Reading the interface between a minibinder and a GrpB family protein

How can one small protein complement a surface that mixes charged side chains, nonpolar patches and exposed loop backbone? This site on a GrpB family protein poses that problem: covering hydrocarbon is generally favorable, but a polar group stripped of its water needs a new partner.

The target sequence is: MAERTKIIEVVPYDSAWPQAFEQIAAAVNGWIGDLLIGIEHVGSTSVPGLAAKPIIDLDAVMRSRDVLPEVIERLAKQGFEHQGNLGIEGREAFRPTRDFGFTNYHLYVCAPDGAGYLEHLALRDYLRNHDEARDEYARLKLELARAHRTDIDAYVEGKTAFVRKILQQANRPTS

The starting design, a helical minibinder of 64 residues, is: MKKKKIKKYLKKAKKLTPRQKIRLAKFAHRELLKEYGLEIGEEFSKELIKNIPGIRLYALAESF

This is the structural model for those sequences.
Amino acid sequence: MAERTKIIEVVPYDSAWPQAFEQIAAAVNGWIGDLLIGIEHVGSTSVPGLAAKPIIDLDAVMRSRDVLPEVIERLAKQGFEHQGNLGIEGREAFRPTRDFGFTNYHLYVCAPDGAGYLEHLALRDYLRNHDEARDEYARLKLELARAHRTDIDAYVEGKTAFVRKILQQANRPTS
Amino acid sequence: MKKKKIKKYLKKAKKLTPRQKIRLAKFAHRELLKEYGLEIGEEFSKELIKNIPGIRLYALAESF
């Protein structure tokens, strides 16, 4: 498929995103819910007030790593291609090959003790509870989108230092 | 054979821009999974992190 130039769109928080998540989660529960302990809304769209690309990130959390082969088989029947973990242990990406009519999304299937899943939660929960960090991240993403309108690598790379900082802060004990 | 293919992909990746590295990693992972099954995914992931500095943090930032 020929690559097209795409403009990186960072938009204000949309209060419809939680419901968009629930619609996708309901379908995922119908397909594999008996293999899961839950499905979490993660990523920037899970943080009220945070400007983000309008892509819903979901972590479907397996009850154990042992169910992954069955998850892969069932999701393949529903038109999902397993993409692997890309170096994030315990976080398996799946790409839809059908159009289900959902808001754009990324589906991850996660081990409950996987570092990737735990980092998704830590980032989300920290930003939900720290307005200044949330607003700083929003400004950074808007600046990166303007500076790198069609350069997704530069956009993502520009976020990496902030993501590392938030993870370090999220791991500090509260006093 | 599978270890040789992993090393070949990683050697290719060293010559690439960050965008190209991520694209190659996604392609290589899919091809290795198709040919060798799930166990290859963990091995490839370990080698990816070891040989391409910053790629794990990049992948994490991509999802947030």
């Amino acid at each position: 498929m020929a690559e097209r130039t795409k403009i990186i769109e960072v938009v204000p928080y949309d209060s419809a995103w939680p419901q968009a998540f629930e619609q996708i989660a309901a379908a995922v529960n119908g397909w594999i819910g008996d293999l899961l302990i839950g499905i979490e809304h993660v990523g920037s769209t899970s943080v009220p007030g945070l400007a983000a690309k309008p892509i819903i990130d979901l972590d479907a959390v397996m009850r154990s790593r042992d169910v992954l082969p069955e998850v892969i088989e069932r999701l393949a029947k529903q038109g999902f291609e397993h993409q692997g973990n890309l170096g994030i242990e315990g976080r398996e990406a799946f790409r839809p090959t059908r159009d289900f009519g959902f808001t754009n999304y990324h589906l991850y299937v996660c081990a409950p003790d996987g570092a990737g899943y735990l980092e998704h939660l830590a980032l989300r929960d920290y930003l939900r509870n720290h307005d200044e960090a949330r607003d700083e991240y929003a400004r950074l993403k808007l600046e990166l989108a303007r500076a790198h309108r069609t350069d997704i690598d530069a956009y993502v790379e520009g976020k990496t230092a902030f993501v590392r900082k938030i993870l370090q802060q999220a791991n500090r004990p509260t006093s | 054979m599978k270890k040789k293919k992993i090393k070949k992909y990683l050697k290719k990746a060293k010559k690439l821009t960050p965008r190209q590295k991520i694209r190659l990693a996604k392609f290589a992972h899919r091809e290795l999974l198709k040919e060798y099954g799930l166990e290859i995914g963990e091995e490839f992931s370990k080698e990816l992190i070891k040989n391409i500095p910053g790629i794990r943090l990049y992948a994490l930032a991509e999802s947030f």

The structures are computed, and each effect on binding is a judgment from a model's rating of the interface, with nothing measured. Target residues are identified as such, and all others belong to the binder.

Would ordering R23E with L60H give me a better binder than the starting design? No, it is predicted to be worse. Position 23 has no lasting contact either way. L60, in helix 4, lies against target I88, E119 and V163, while histidine shifts toward target H120 and L123 and hydrogen bonds to target E119. That bond may not repay the cost of burying a polar ring.

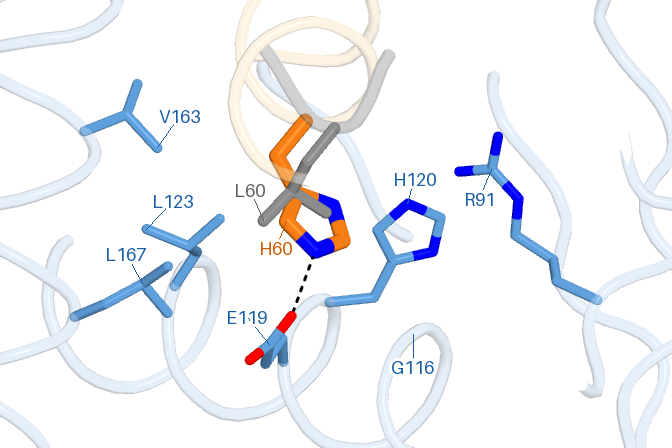
L60H near target E119, H120 and L123, with the old side chain gray, the new one orange and target residues blue. Throughout, dashed lines are the polar contacts of just the one model drawn; the text follows the consensus of the predictions, so the two can differ.

Is binding preserved, improved or reduced following R19K and H29K? Predicted binding is greatly reduced. Both sit in helix 2, where K19 keeps the contact with target D153. H29 rests on target G84 and hydrogen bonds to the backbone of target N85, whereas K29 only grazes target H82, making it the likelier cause.

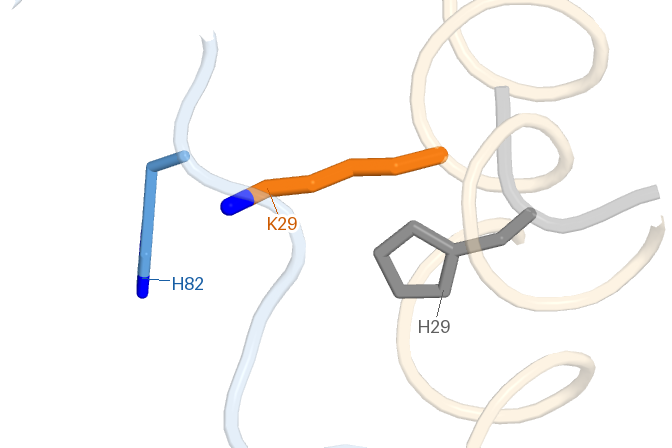
H29K beside target H82, with the old binder laid onto the new pose.

Does a design with P18G, R30K and R56G gain or lose affinity? It gains predicted affinity, and all three substitutions carry forward. G18 just brushes target D153, and the salt bridges from R30 to target E81 and from R56 to target E119 disappear. Helix 2 picks up contacts with target H82, Q83 and I152, which may compensate, but the contacts do not clearly explain the gain.

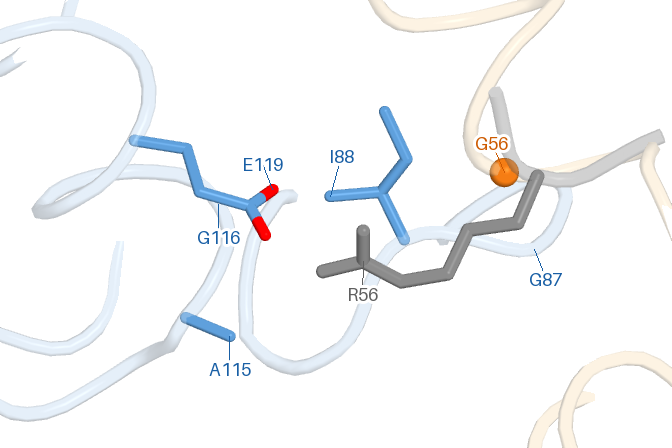
R56G near target G87, I88 and E119.

Would H29L with A61D hurt the binder's grip? Yes, modelled binding is far weaker, and the binder can no longer be placed reliably. H29 had lain along target H82, Q83 and G84, while A61 had touched target T160 and made a backbone hydrogen bond to target K159. Losing the ring or crowding a charge into alanine's place could each be responsible.

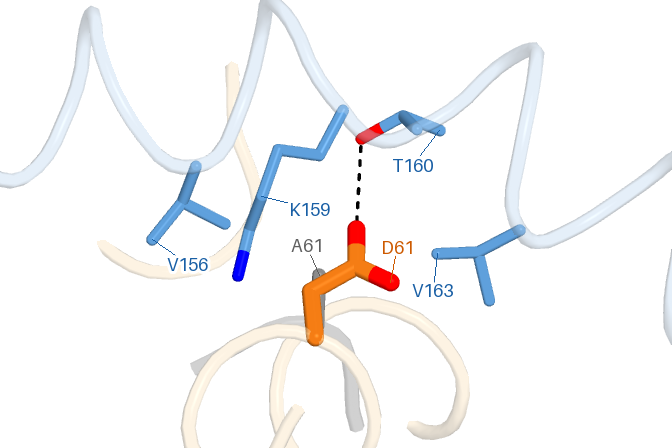
A61D among target V156, K159, T160 and V163.

How does a design with L60V and S63A bind compared with the best design so far? It is predicted to bind much more weakly. The shorter valine touches target I88 but misses target E119, L123 and V163. Alanine gains a backbone hydrogen bond with target S44, yet lacks the hydroxyl that bonds to target R91 and H120. Both losses plausibly matter.

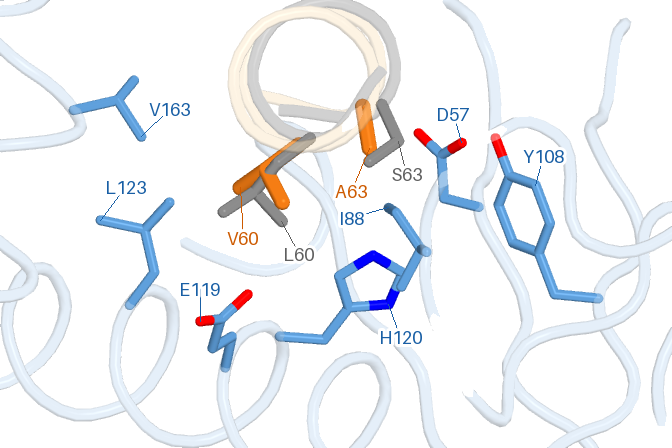
L60V and S63A with target I88, Y108, E119, H120 and L123.

Would L48S, I55N and S63Q together give me a better binder? No, the prediction is far worse, with no dependable placement on the target. L48 had contacted target L86, with I55 lightly touching the same loop, and both become polar. Glutamine may also be too long for serine's niche among target R91, Y108 and H120.

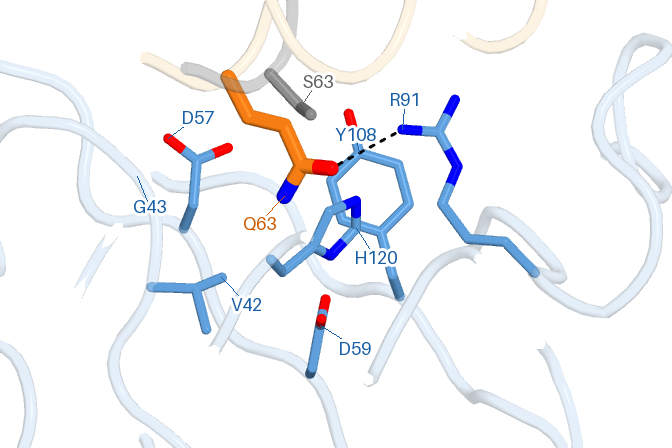
S63Q near target R91, Y108 and H120.

Is binding preserved, improved or reduced following E42M and L57E? It is predicted to improve, and both substitutions are kept. In helix 3, E42 has no stable partner, whereas methionine reaches target L68 and H82. In helix 4, E57 trades leucine's contacts with target T160 and R164 for a salt bridge to that arginine. Either the nonpolar contact or the charge pairing could supply the gain.

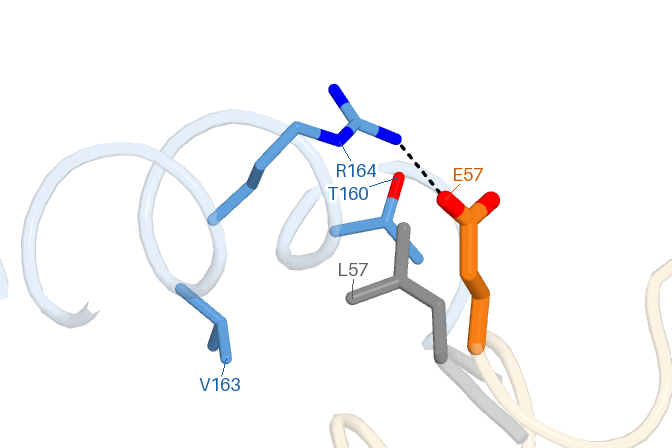
L57E beside target T160, V163 and R164.

Does a design with L38A and L60D gain or lose affinity? It loses computed affinity. Alanine gives up the contact L38 makes with target P69. Aspartate replaces a leucine nestled against target L123 and V163 and brings a negative charge close to target E119, which probably repels it.

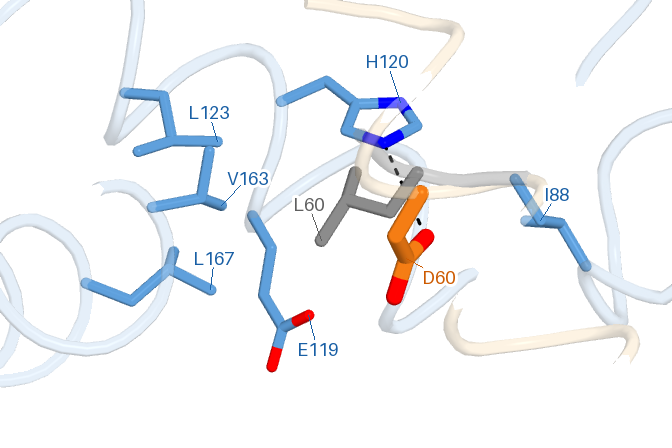
L60D among target E119, H120, L123 and V163.

Would T17I with G18K hurt the binder's grip? Yes, it is expected to weaken severely. K18 forms a salt bridge with target E157, but isoleucine cannot keep the hydrogen bond from loop residue T17 to target D153, and R19 loses its backbone bond to that aspartate too. The new charge pair seems a poor exchange for this network at the start of helix 2.

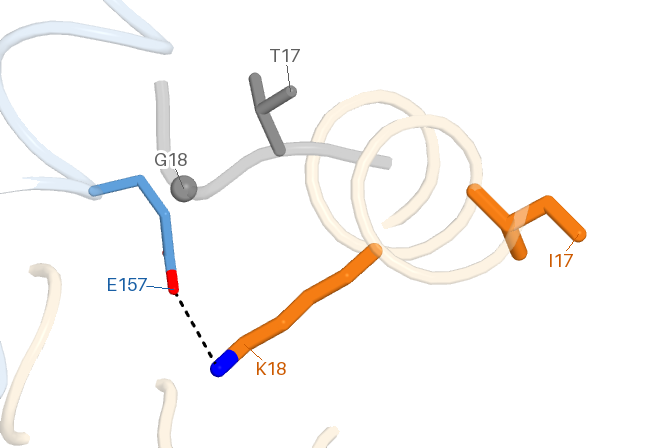
G18K and T17I with target E157, the old binder laid onto the new pose.

How does a design with H29S and L38K compare with the best design so far? Its modelled binding is far weaker. H29 hydrogen bonds to target H82 and the backbone of target G84, and L38 touches target P69. Neither replacement holds a contact: serine is probably too short, and lysine a poor match for a nonpolar patch.

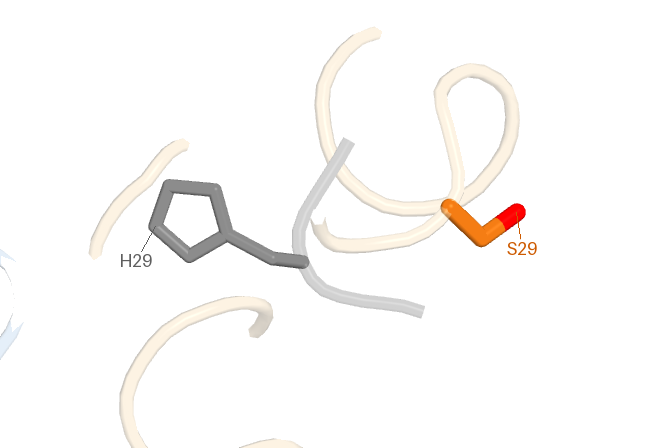
H29S, with the old binder laid onto the new pose and no target residue close enough to draw.

Would ordering G18R, R19W and H29N give me a better binder? No, a much worse one is predicted. R18 pairs with target E157 and W19 leans on target D153, but the hydrogen bonds from positions 17 and 19 to that aspartate vanish. N29 finds no lasting partner, suggesting that polarity alone cannot replace the histidine ring.

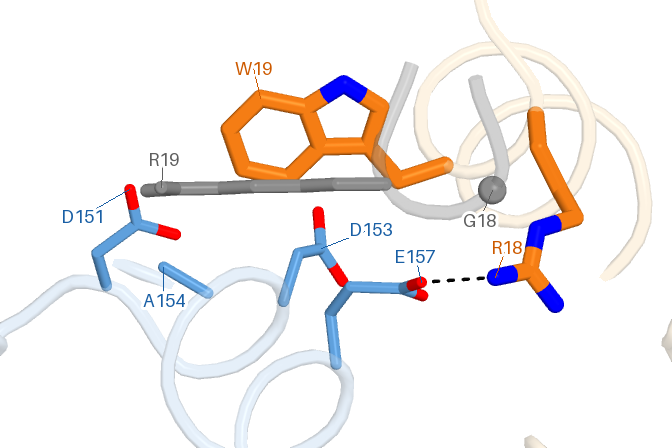
R19W and G18R near target D153 and E157, with the old binder laid onto the new pose.

Is binding preserved, improved or reduced following I22Y and G56V? It is sharply reduced in the prediction. Tyrosine meets target L86 as isoleucine does, and valine, like glycine, only skims target G87 and I88. These contacts explain little, though L60 loses target L123 and S63 loses its bond to target R91, hinting that helix 4 is disturbed.

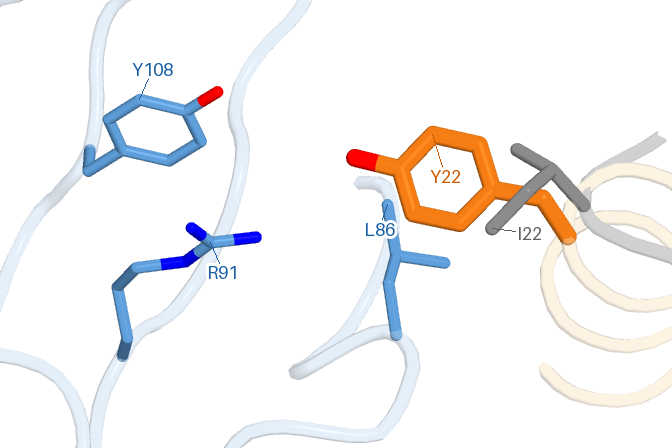
I22Y with target L86, R91 and Y108.

Does a design with R23Y, H29N and M42T gain or lose affinity? It loses a great deal of predicted affinity, and its position on the target becomes uncertain. R23 had no regular partner, but H29 and M42 had both contacted target H82, with M42 also reaching target L68. Shortening both may undermine that side of the interface.

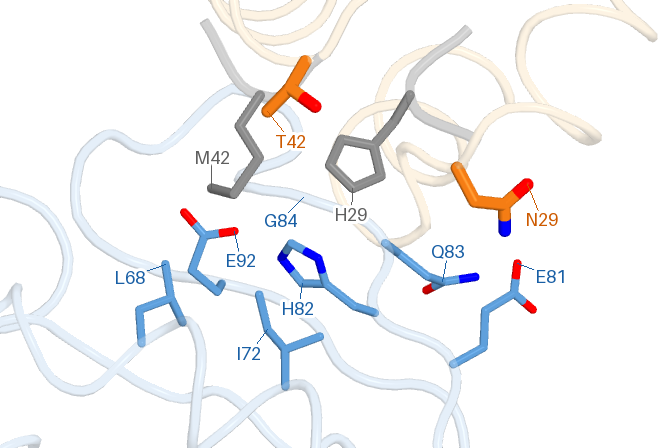
H29N and M42T near target L68, H82, Q83 and G84, with the variant laid onto the earlier design's pose.

Would H29L with K46I hurt the binder's grip? Yes, computed binding weakens. Position 46 is only in glancing contact with target N85 before and after. L29 still lies against target H82 and Q83, but its side chain cannot make histidine's hydrogen bonds, which suggests that filling the space is only part of the job.

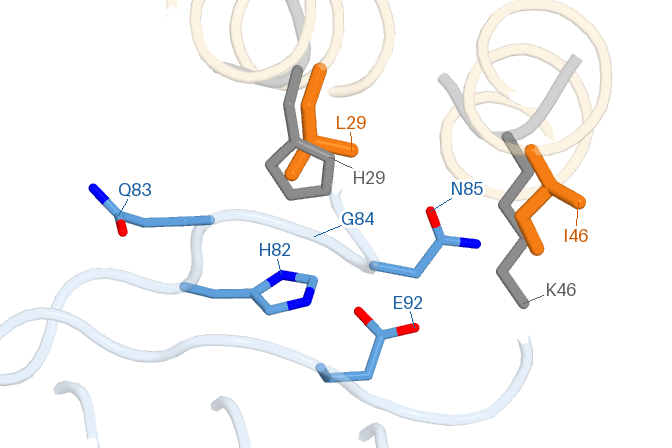
H29L and K46I with target H82, Q83, G84 and N85.

How does a design with T17S and K26R bind compared with the best design so far? It is predicted to bind about equally well, and neither substitution is kept. Serine retains a hydroxyl and with it the hydrogen bond to target D153. In helix 2, R26 adds a hydrogen bond to target Q83 but drops lysine's contact with target L86, apparently an even trade.

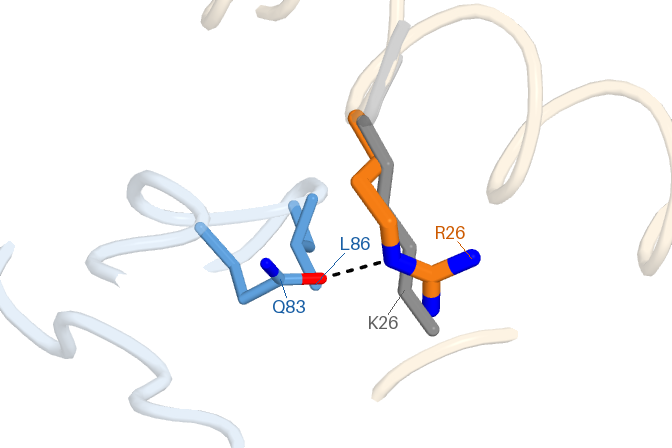
K26R beside target Q83 and L86.

Would ordering G56R with E57L give me a better binder? No, an equivalent one is predicted, so G56 and E57 stay. Restoring these starting residues recovers the salt bridge to target E119 and sacrifices the one to target R164, with leucine resting against that arginine and target T160. The effects may cancel, or the earlier gains may owe more to the accompanying substitutions.

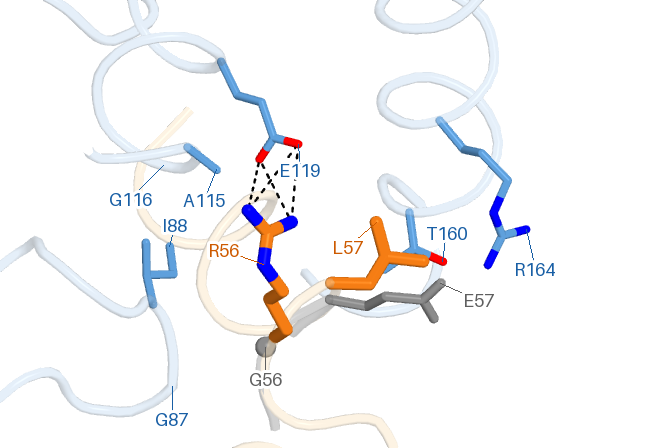
G56R and E57L with target G87, E119, T160 and R164.

Is binding preserved, improved or reduced following K30R and I49V? Modelled binding improves, and both substitutions carry forward. R30 restores the salt bridge to target E81, which lysine scarcely reaches, despite lying near the positive target R95. In helix 3, V49 keeps isoleucine's contact with target L86 and adds target G87. H29 also gains a bond to the backbone of target H82, and the credit cannot be divided between the substitutions.

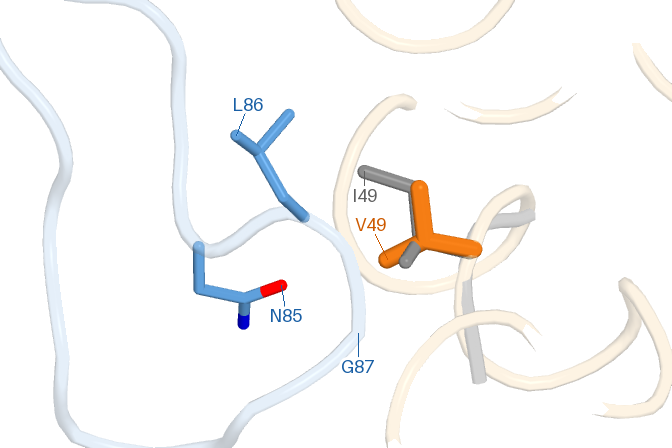
I49V beside target N85, L86 and G87.

Does a design with K26N and G56M gain or lose affinity? It suffers a large predicted loss. N26 keeps lysine's neighbors and adds hydrogen bonds to the backbone of target N85 and L86, while M56 settles against target I88. However, the binder shifts, and T17 and R19 lose their bonds to target D153, as does H29 to the backbone of target H82. The local gains appear to cost more elsewhere.

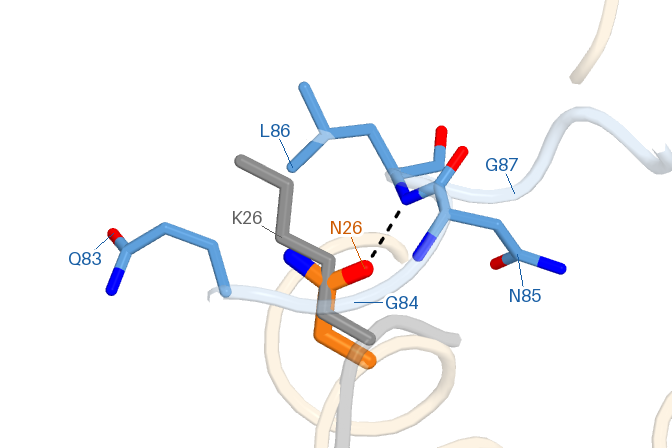
K26N along target Q83 to G87, with the old binder laid onto the new pose.

Would I22M with K26I hurt the binder's grip? No, binding is expected to hold steady, and the pair is not adopted. M22 makes fuller contact with target L86, while V49 loses its own. I26 touches target Q83 and L86 just as lysine does, suggesting that this position can work without a charge.

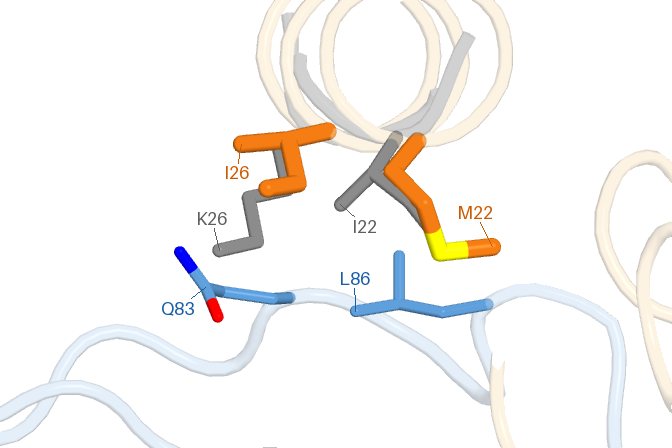
K26I and I22M beside target Q83 and L86.

The best design overall is the one produced by K30R and I49V. It differs from the start by P18G, E42M, I49V, R56G and L57E, with position 30 back to arginine. Its interface is modelled with confidence, and its predicted binding is far better than that of the starting design.

Its sequence is: MKKKKIKKYLKKAKKLTGRQKIRLAKFAHRELLKEYGLEIGMEFSKELVKNIPGIGEYALAESF

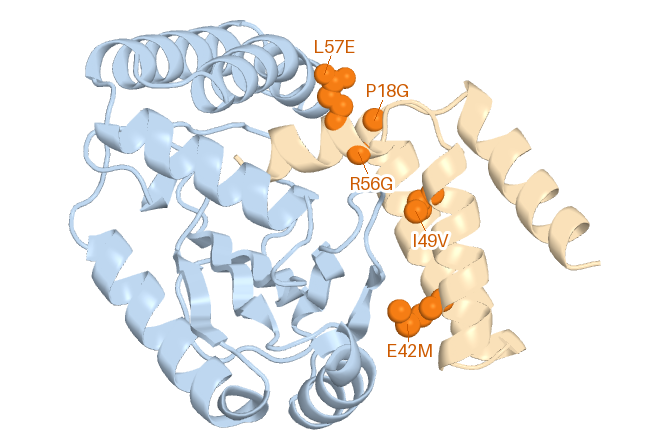
The final complex, with the target pale blue, the binder pale orange and side chains that differ from the start as orange spheres.

What, then, does this target want from a binder? The predictions favor histidine at 29, combining ring contact and hydrogen bonds along target H82 to G84; leucine at 60, against target L123 and V163; and serine at 63, bonding to target R91 and H120. Every design replacing one of these fares worse, although always with other substitutions present. They also favor a small hydroxyl side chain at 17, joining the nearby backbone in holding target D153. Y58 against target V156 and E157, and F64 against target L123, R124 and L127, supply aromatic contacts whose importance is untested.

Around this core, the favored design places nonpolar residues at 38, 42 and 49 against target P69, H82 and L86, respectively, and pairs R30 with target E81 and E57 with target R164. Positions 26 and 57 appear to allow some variety. The predictions argue against shortening 60 or making it polar or acidic, removing the hydrogen bonds at 17, 29 or 63, and adding a local contact that pulls the binder away from its established partners.